Client: My target is a TetR family transcriptional regulator from Alphaproteobacteria: MPHMSYDVIAEHAGLTRQLIRYHYPEPDELMLDLCDMIASIYRDVLISTAGSLQGAARVDAFLDFYFDLLDGTPKPRDDKVYDAMMSLTASSPELKLRLGEQYRMIGQVLAHEFAVQYPDLDQQGAEELSWLFVCLMYGHWKMVAALGYDESHRVISRRAMDRLIRSYCAESSDGAARVKVFGRPTA

My starting design is a 65-residue minibinder: MKKKNDITLRKMILAAALILILEELIDEADDEEEKRTLKKQINYVQKLQEKFYKKYEEDEEEEDE

Predicted structure:
């Protein structure tokens, strides 16, 4: 996370440093609320996009958006902001939980869309696909943000999702060991 | 004191912080397409900040005695 001075924030917002410290005496609280604000930007874009689409086109648009492949609807370029927030989870259990719930919510929306749009897909398969998507999406942008790999790799991960969807639709998930998707270890 | 003003002020602070982070990312970017994308996101957040500022002014006017 880039270091932010309350003086610079105050100047930009047309407020005083003292007013900012009154509302955010702890920088960690500001970071948590910032995390929530970024998530709401994604939500607003997806609601606007999904309202105009139906069927498998909604799923495709959802997947394309998160890989920055959706024409006319660019993904927010906050991958370095998210990478910095992930580093802070080592010292902030609250941020760790907040980010984890945001990724879980993305997965839950996608699992619902899979279950509705692919009738041959069982519930466990839809949930597994949602987990795999979150891992591929996170992993791609982590490679870009933290290690400087080229964004053009996004097509590899996006095409892998198509292959995974076809595979899950062609196979039953019966008999596989069950894992609670987005489950957390017990404390 | 004025809890609805407090909520709006927090949103103004957060929008400013996000814009500043995005501007730093533009300064570090090597690719012109990346810079263009970041500028579009800054413009989106600036529009949100304008909405928050307008709401803050409306709340202040309603609370004047």
């Amino acid at each position: 996370m880039p270091h932010m001075s309350y003086d610079v924030i105050a100047e930009h917002a047309g407020l005083t440093r003292q007013l900012i410290r009154y509302h955010y005496p702890e920088p960690d609280e500001l970071m948590l609320d910032l995390c929530d604000m970024i998530a709401s930007i994604y939500r607003d874009v997806l609601i606007s996009t999904a309202g105009s689409l139906q069927g498998a086109a909604r799923v495709d648009a959802f997947l394309d958006f998160y890989f920055d492949l959706l024409d006319g609807t660019p993904k927010p370029r906050d991958d370095k902001v998210y990478d910095a927030m992930m580093s802070l989870t080592a010292s902030s259990p609250e941020l760790k939980l907040r980010l984890g719930e945001q990724y879980r919510m993305i997965g839950q929306v996608l699992a619902h869309e899979f279950a509705v749009q692919y009738p041959d897909l069982d519930q466990q398969g839809a949930e597994e696909l949602s987990w795999l998507f979150v891992c591929l999406m996170y992993g791609h942008w982590k490679m870009v943000a933290a290690l400087g790999y080229d964004e053009s790799h996004r097509v590899i991960s996006r095409r892998a999702m198509d292959r995974l969807i076809r595979s899950y639709c062609a196979e039953s998930s019966d008999g596989a060991a069950r894992v609670k998707v987005f489950g957390r270890p017990t404390a | 004191m004025k809890k609805k003003n407090d909520i709006t002020l927090r949103k103004m602070i957060l929008a400013a912080a996000l814009i500043l982070i995005l501007e730093e990312l533009i300064d570090e970017a090597d690719d012109e397409e990346e810079k263009r994308t970041l500028k579009k996101q800054i413009n989106y957040v600036q529009k949100l900040q304008e909405k928050f500022y307008k709401k803050y002014e409306e709340d202040e006017e309603e609370e004047d005695e």

Where does it sit?

Consultant: Its first helix lies along a largely hydrophobic target surface that includes I9, L15, Y24, L34 and M37, while its second reaches target I41 and the loop around R77. All structures and binding outcomes here are computed, not measured.

Client: What does the binder substitution L18Y do?

Consultant: Predicted binding is stronger. In the first helix, L18 touches only target I38, whereas tyrosine also reaches L34 and M37. The ring probably covers this hydrophobic patch more fully, and Y18 is carried forward.

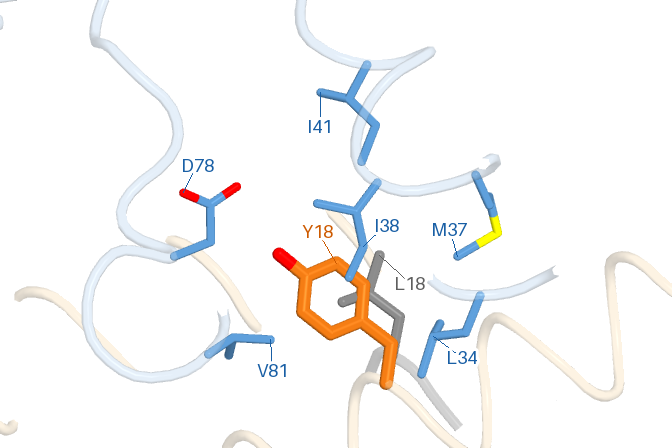
L18Y near target L34, M37 and I38, with the old side chain gray, the new one orange and target residues blue. Each close-up shows one of several predicted models, with close polar atoms joined by dashes; some don't hold up in repeat predictions, and the text doesn't count them.

Client: And R10S with I19Q?

Consultant: This mutant ranks lower than the best design so far. S10 hydrogen-bonds to target Y24 and Q19 to target H12, but binder I13 loses target L15. The new bonds may not repay the loss of arginine's length and isoleucine's nonpolar surface.

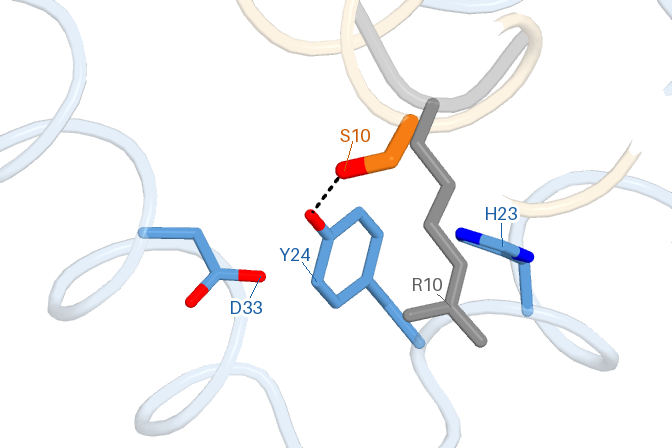
R10S beside target H23, Y24 and D33.

Client: What about I19L alone?

Consultant: Computed binding is essentially unchanged, so I19 stays. Leucine gives up isoleucine's contact with target H12, which suggests that this contact matters little.

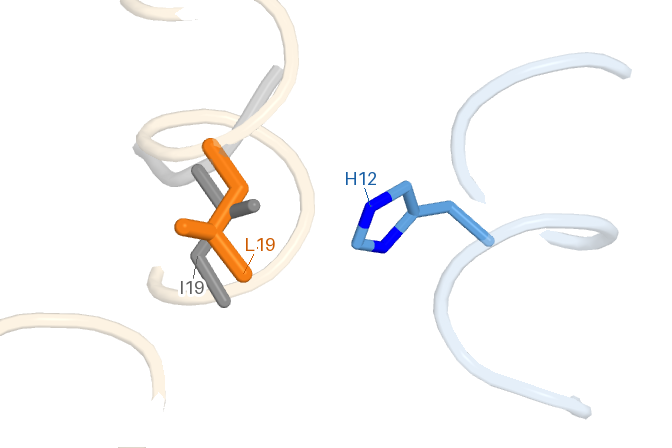
I19L beside target H12.

Client: How about Y18R and L38S?

Consultant: The mutant is a far poorer predicted binder. R18 gains a salt bridge to target D78 but loses I38, and it puts a charge against hydrophobic L34 and M37. That seems the likelier cause, although the second-helix substitution, at a position that only grazes the target, could contribute.

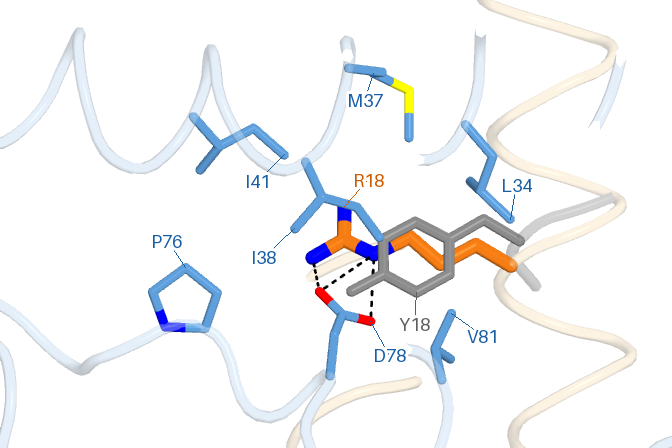
Y18R among target L34, M37, I38 and D78.

Client: What happens with I13H and A16Y?

Consultant: It ranks far lower, and the prediction cannot place the binder reliably. Binder I13 normally nestles among target L15, I20, H23 and Y24, with A16 against H12 and A13. A polar ring in that pocket or a bulky one in alanine's place could plausibly disrupt the fit.

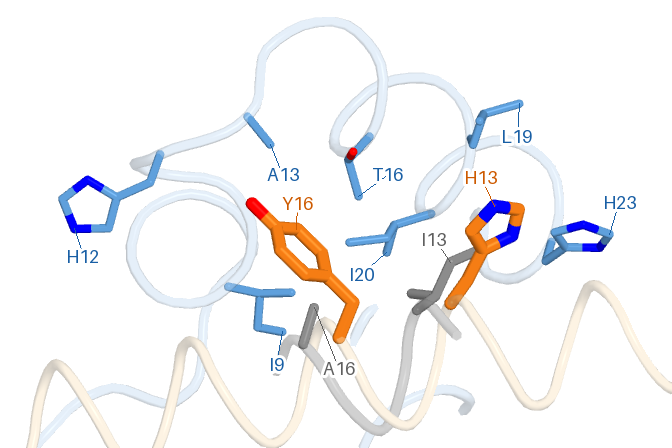
I13H and A16Y near target H12, A13, I20 and H23.

Client: And L25Y with L48M?

Consultant: Computed binding goes up. Y25, in the first helix, keeps leucine's contact with target K80 and adds P2 and V81. M48, in the second, adds target M37 to I41. Both extend the nonpolar contact, so either may be responsible, and both join the best design so far.

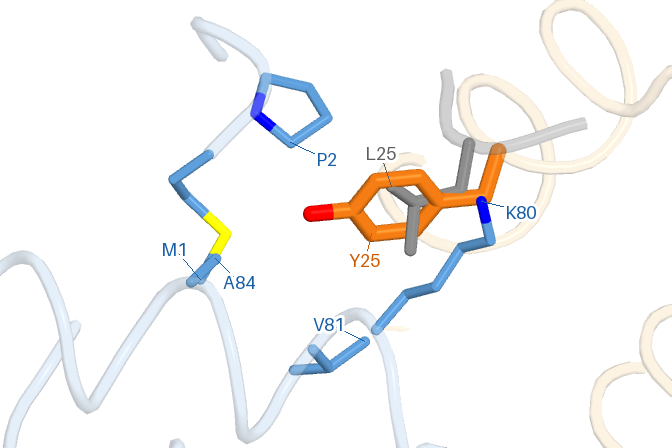
L25Y near target P2, K80 and V81.

Client: What about D6S, A17I, E24K and F52D?

Consultant: This mutant is predicted to bind more weakly. S6 hydrogen-bonds to target H23, K24 still touches P2, and position 52 stays off the target. I17 reaches beyond target I9 to M4, L30 and L34, but binder L14 and Y18 lose L30 and L34 respectively. It may be displacing its neighbors, though no substitution is isolated.

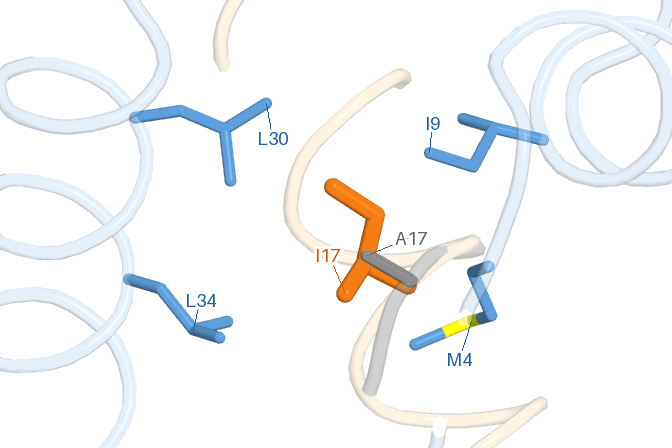
A17I among target M4, I9, L30 and L34.

Client: And A17L by itself?

Consultant: It ranks about level, so A17 remains. Leucine also adds target M4, L30 and L34, while binder L14 loses L30. There is apparently room for a larger side chain, without a clear benefit.

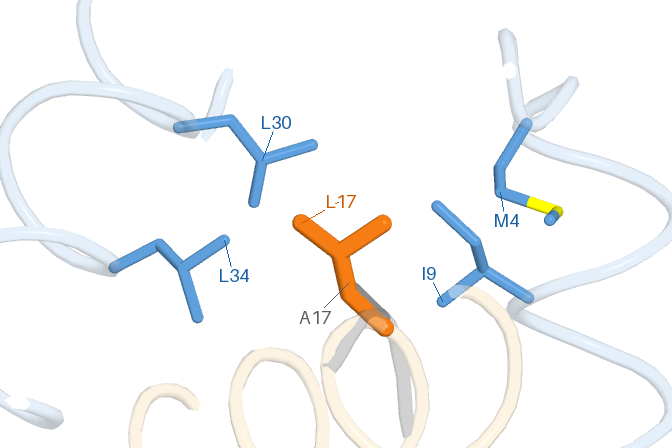
A17L among target M4, I9, L30 and L34.

Client: What do M12W, L22M, Y44M and M48S do?

Consultant: Predicted binding is much weaker. W12 settles against target A13 and L15, and M22 against R77, but M44 and S48 both lose I41, and S48 also loses M37. Uncovering this hydrophobic patch may outweigh the gains.

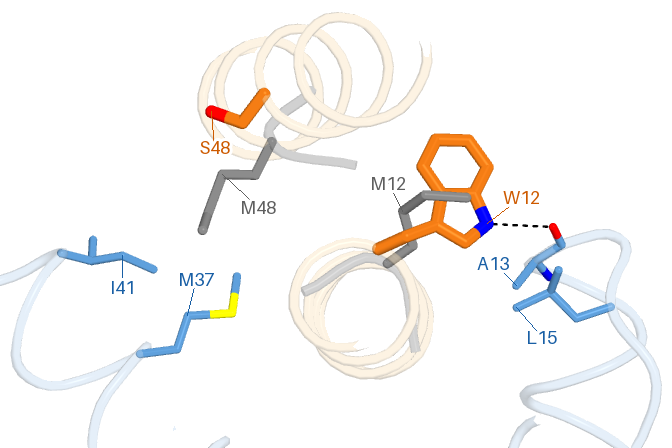
M12W and M48S with target A13, L15, M37 and I41.

Client: How about A15M, Y25M, T37D and Y44L?

Consultant: Computed binding falls sharply. M15 leans on target M37, but M25 trades P2, K80 and V81 for R77. D37 loses target R77 despite its opposite charge, and L44 loses I41. Removing the tyrosines is a plausible cause, though not a separable one.

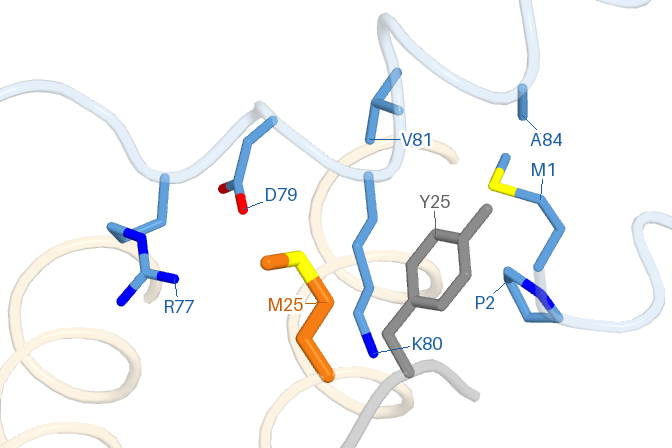
Y25M near target P2, R77, K80 and V81.

Client: What about just A16S?

Consultant: Predicted binding holds steady, and the mutant is not kept. Serine preserves alanine's contacts and adds hydrogen bonds to target H12 and the backbone of A13. These may merely replace bonds to water.

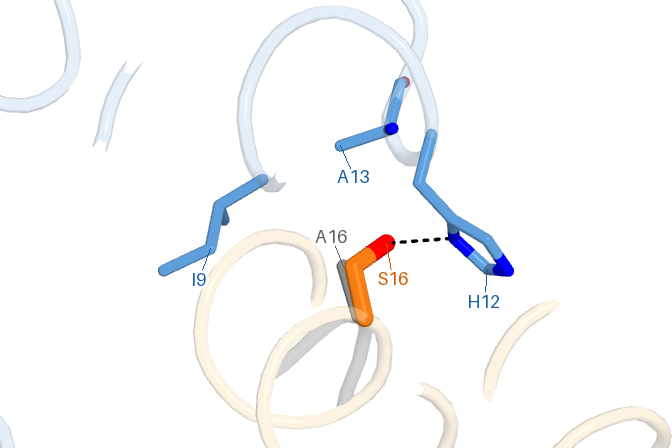
A16S beside target I9, H12 and A13.

Client: And E24A with D31N?

Consultant: The ranking hardly moves, so neither is adopted. Alanine touches target P2 as glutamate does, and binder position 31 sits in a loop with no lasting target contact. Neither negative charge seems necessary.

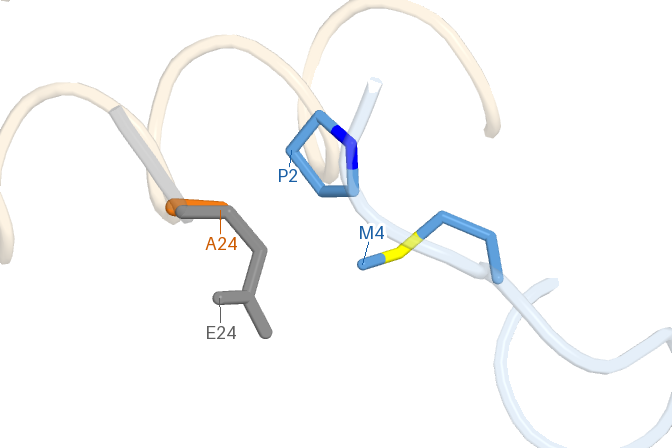
E24A beside target P2 and M4.

Client: What about R10K, A16S, T37S and Q49F?

Consultant: This is a better predicted binder, and all four are carried forward. K10 stays against target H23 and Y24, S16 hydrogen-bonds to H12, and S37 to R77, which also gains a salt bridge from binder E34. F49 replaces a hydrogen bond to target H12 with nonpolar contact at A13. Since A16S alone is neutral, the gain probably needs at least one of the others.

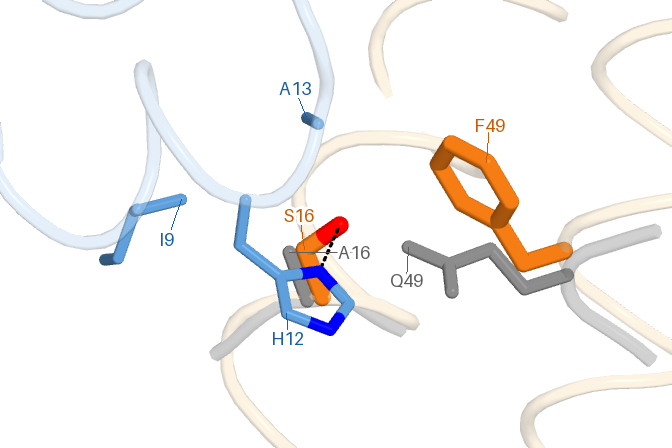
A16S and Q49F near target I9, H12 and A13.

Client: How do K11N, I13T, L20Q and I21Y fare?

Consultant: The mutant ranks lower than the best design so far. T13 loses target L15 and H23, while Q20 loses I9 and H12 but bonds to the backbone of H3. Y21 exchanges target M1 for L34 and V81, and position 11 still just brushes M37. Polar residues at 13 and 20 probably suit their hydrophobic surroundings less well.

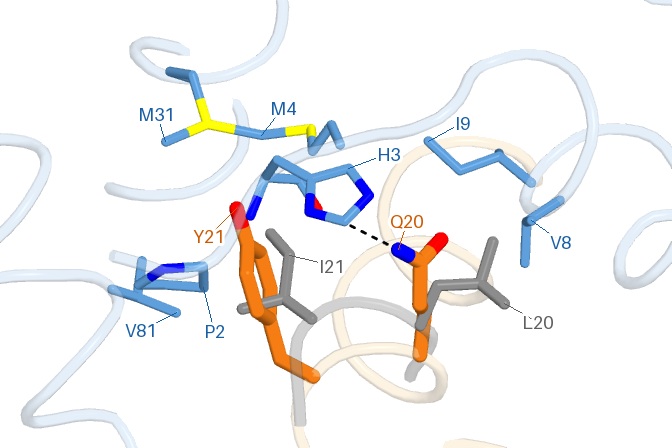
I21Y and L20Q near target P2, H3, M4, V8 and V81.

Client: And L9A with K40F?

Consultant: Computed binding is about the same, so neither is kept. A9 gives up most of leucine's contact with target L15 and L19, while F40 finds P74. Binder M12 and Y56 move against target L15, perhaps compensating.

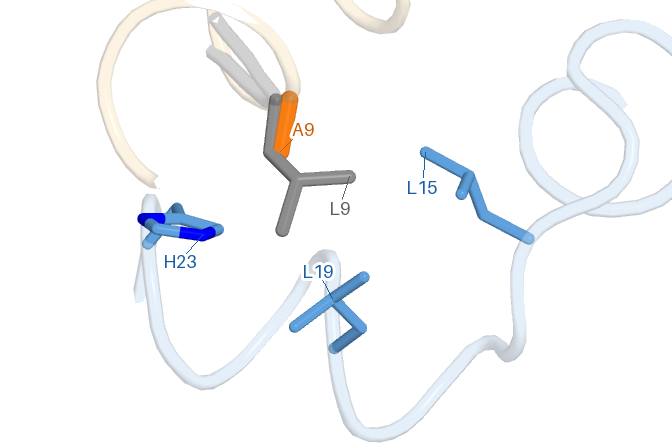
L9A near target L15, L19 and H23.

Client: What about S16A, A17S, I21V and E28L?

Consultant: It ranks much the same and is set aside. A16 loses the hydrogen bond to target H12, again suggesting that bond is optional. S17 keeps target I9, V21 keeps M1, P2 and M4, and L28 only skims K80.

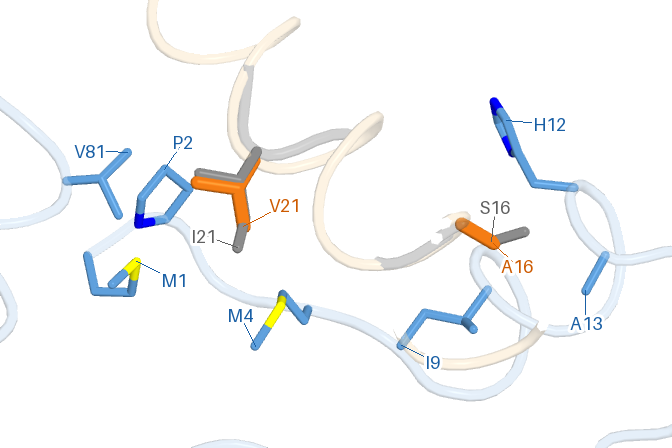
I21V and S16A with target M1, P2, M4, H12 and A13.

Client: And L14M with L22M?

Consultant: Predicted binding is far weaker. M14 retains leucine's target partners, Y24, L30, D33, L34 and M37. M22 presses closer to target R77, while binder Y25 loses P2 and V81. Flexible methionine may fit worse at either position, but the contacts do not clearly explain so large a drop.

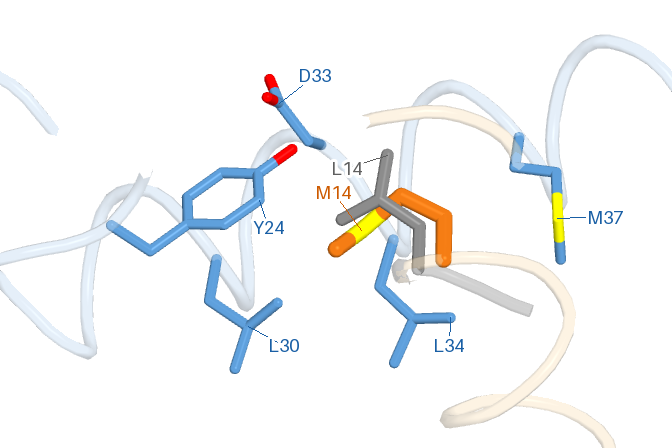
L14M among target Y24, L30, D33, L34 and M37.

Client: What about A17E, L20M, L22M and M48T?

Consultant: This mutant is predicted to bind much more weakly. E17 puts a charge among hydrophobic target M4, I9 and L30, and T48 loses M37 and I41, both plausible costs. M20 swaps target I9 for M4, and M22 remains marginal. Every mutant containing L22M ranks far lower, but it never appears alone.

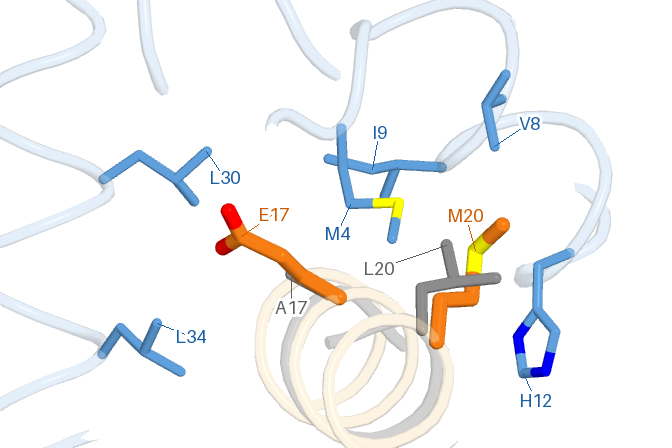
L20M and A17E near target M4, V8, I9 and L30.

Client: Which design comes out best overall?

Consultant: The one combining R10K, A16S, L18Y, L25Y, T37S, L48M and Q49F. It ranks far higher than the start, with a confidently predicted interface: MKKKNDITLKKMILASAYILILEEYIDEADDEEEKRSLKKQINYVQKMFEKFYKKYEEDEEEEDE

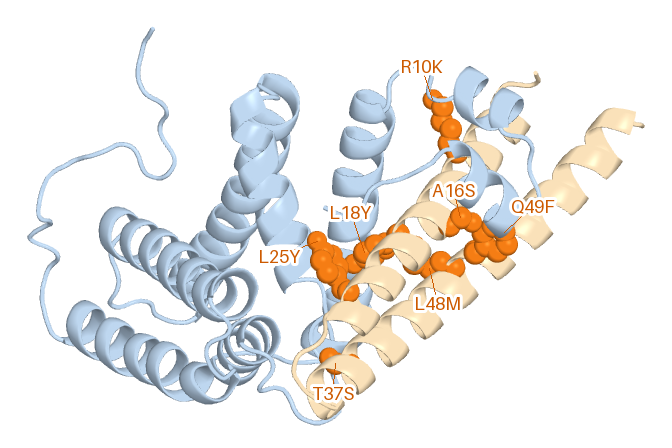
The final complex, with the target pale blue, the binder pale orange and side chains that differ from the start as orange spheres.

Client: So what does this target want from a binder?

Consultant: The predictions favor broad hydrophobic coverage from the first helix. The clearest case is binder Y18 over target L34, M37 and I38. Evidence from combined substitutions supports branched nonpolar residues at binder 13, 14 and 20, and tyrosine at 25 against target P2, K80 and V81. In the second helix, it supports Y44 and M48 over target I41, with F49 at A13 and polar E34 and S37 beside R77.

Binder position 16 accepts alanine or serine, and 9, 19 and 24 tolerate some change. The predictions argue against charges at 17 or 18, polar residues at 13, small polar ones at 48, and possibly methionine at 14 or 22. Extra hydrogen bonds or salt bridges seem a poor trade for hydrophobic fit.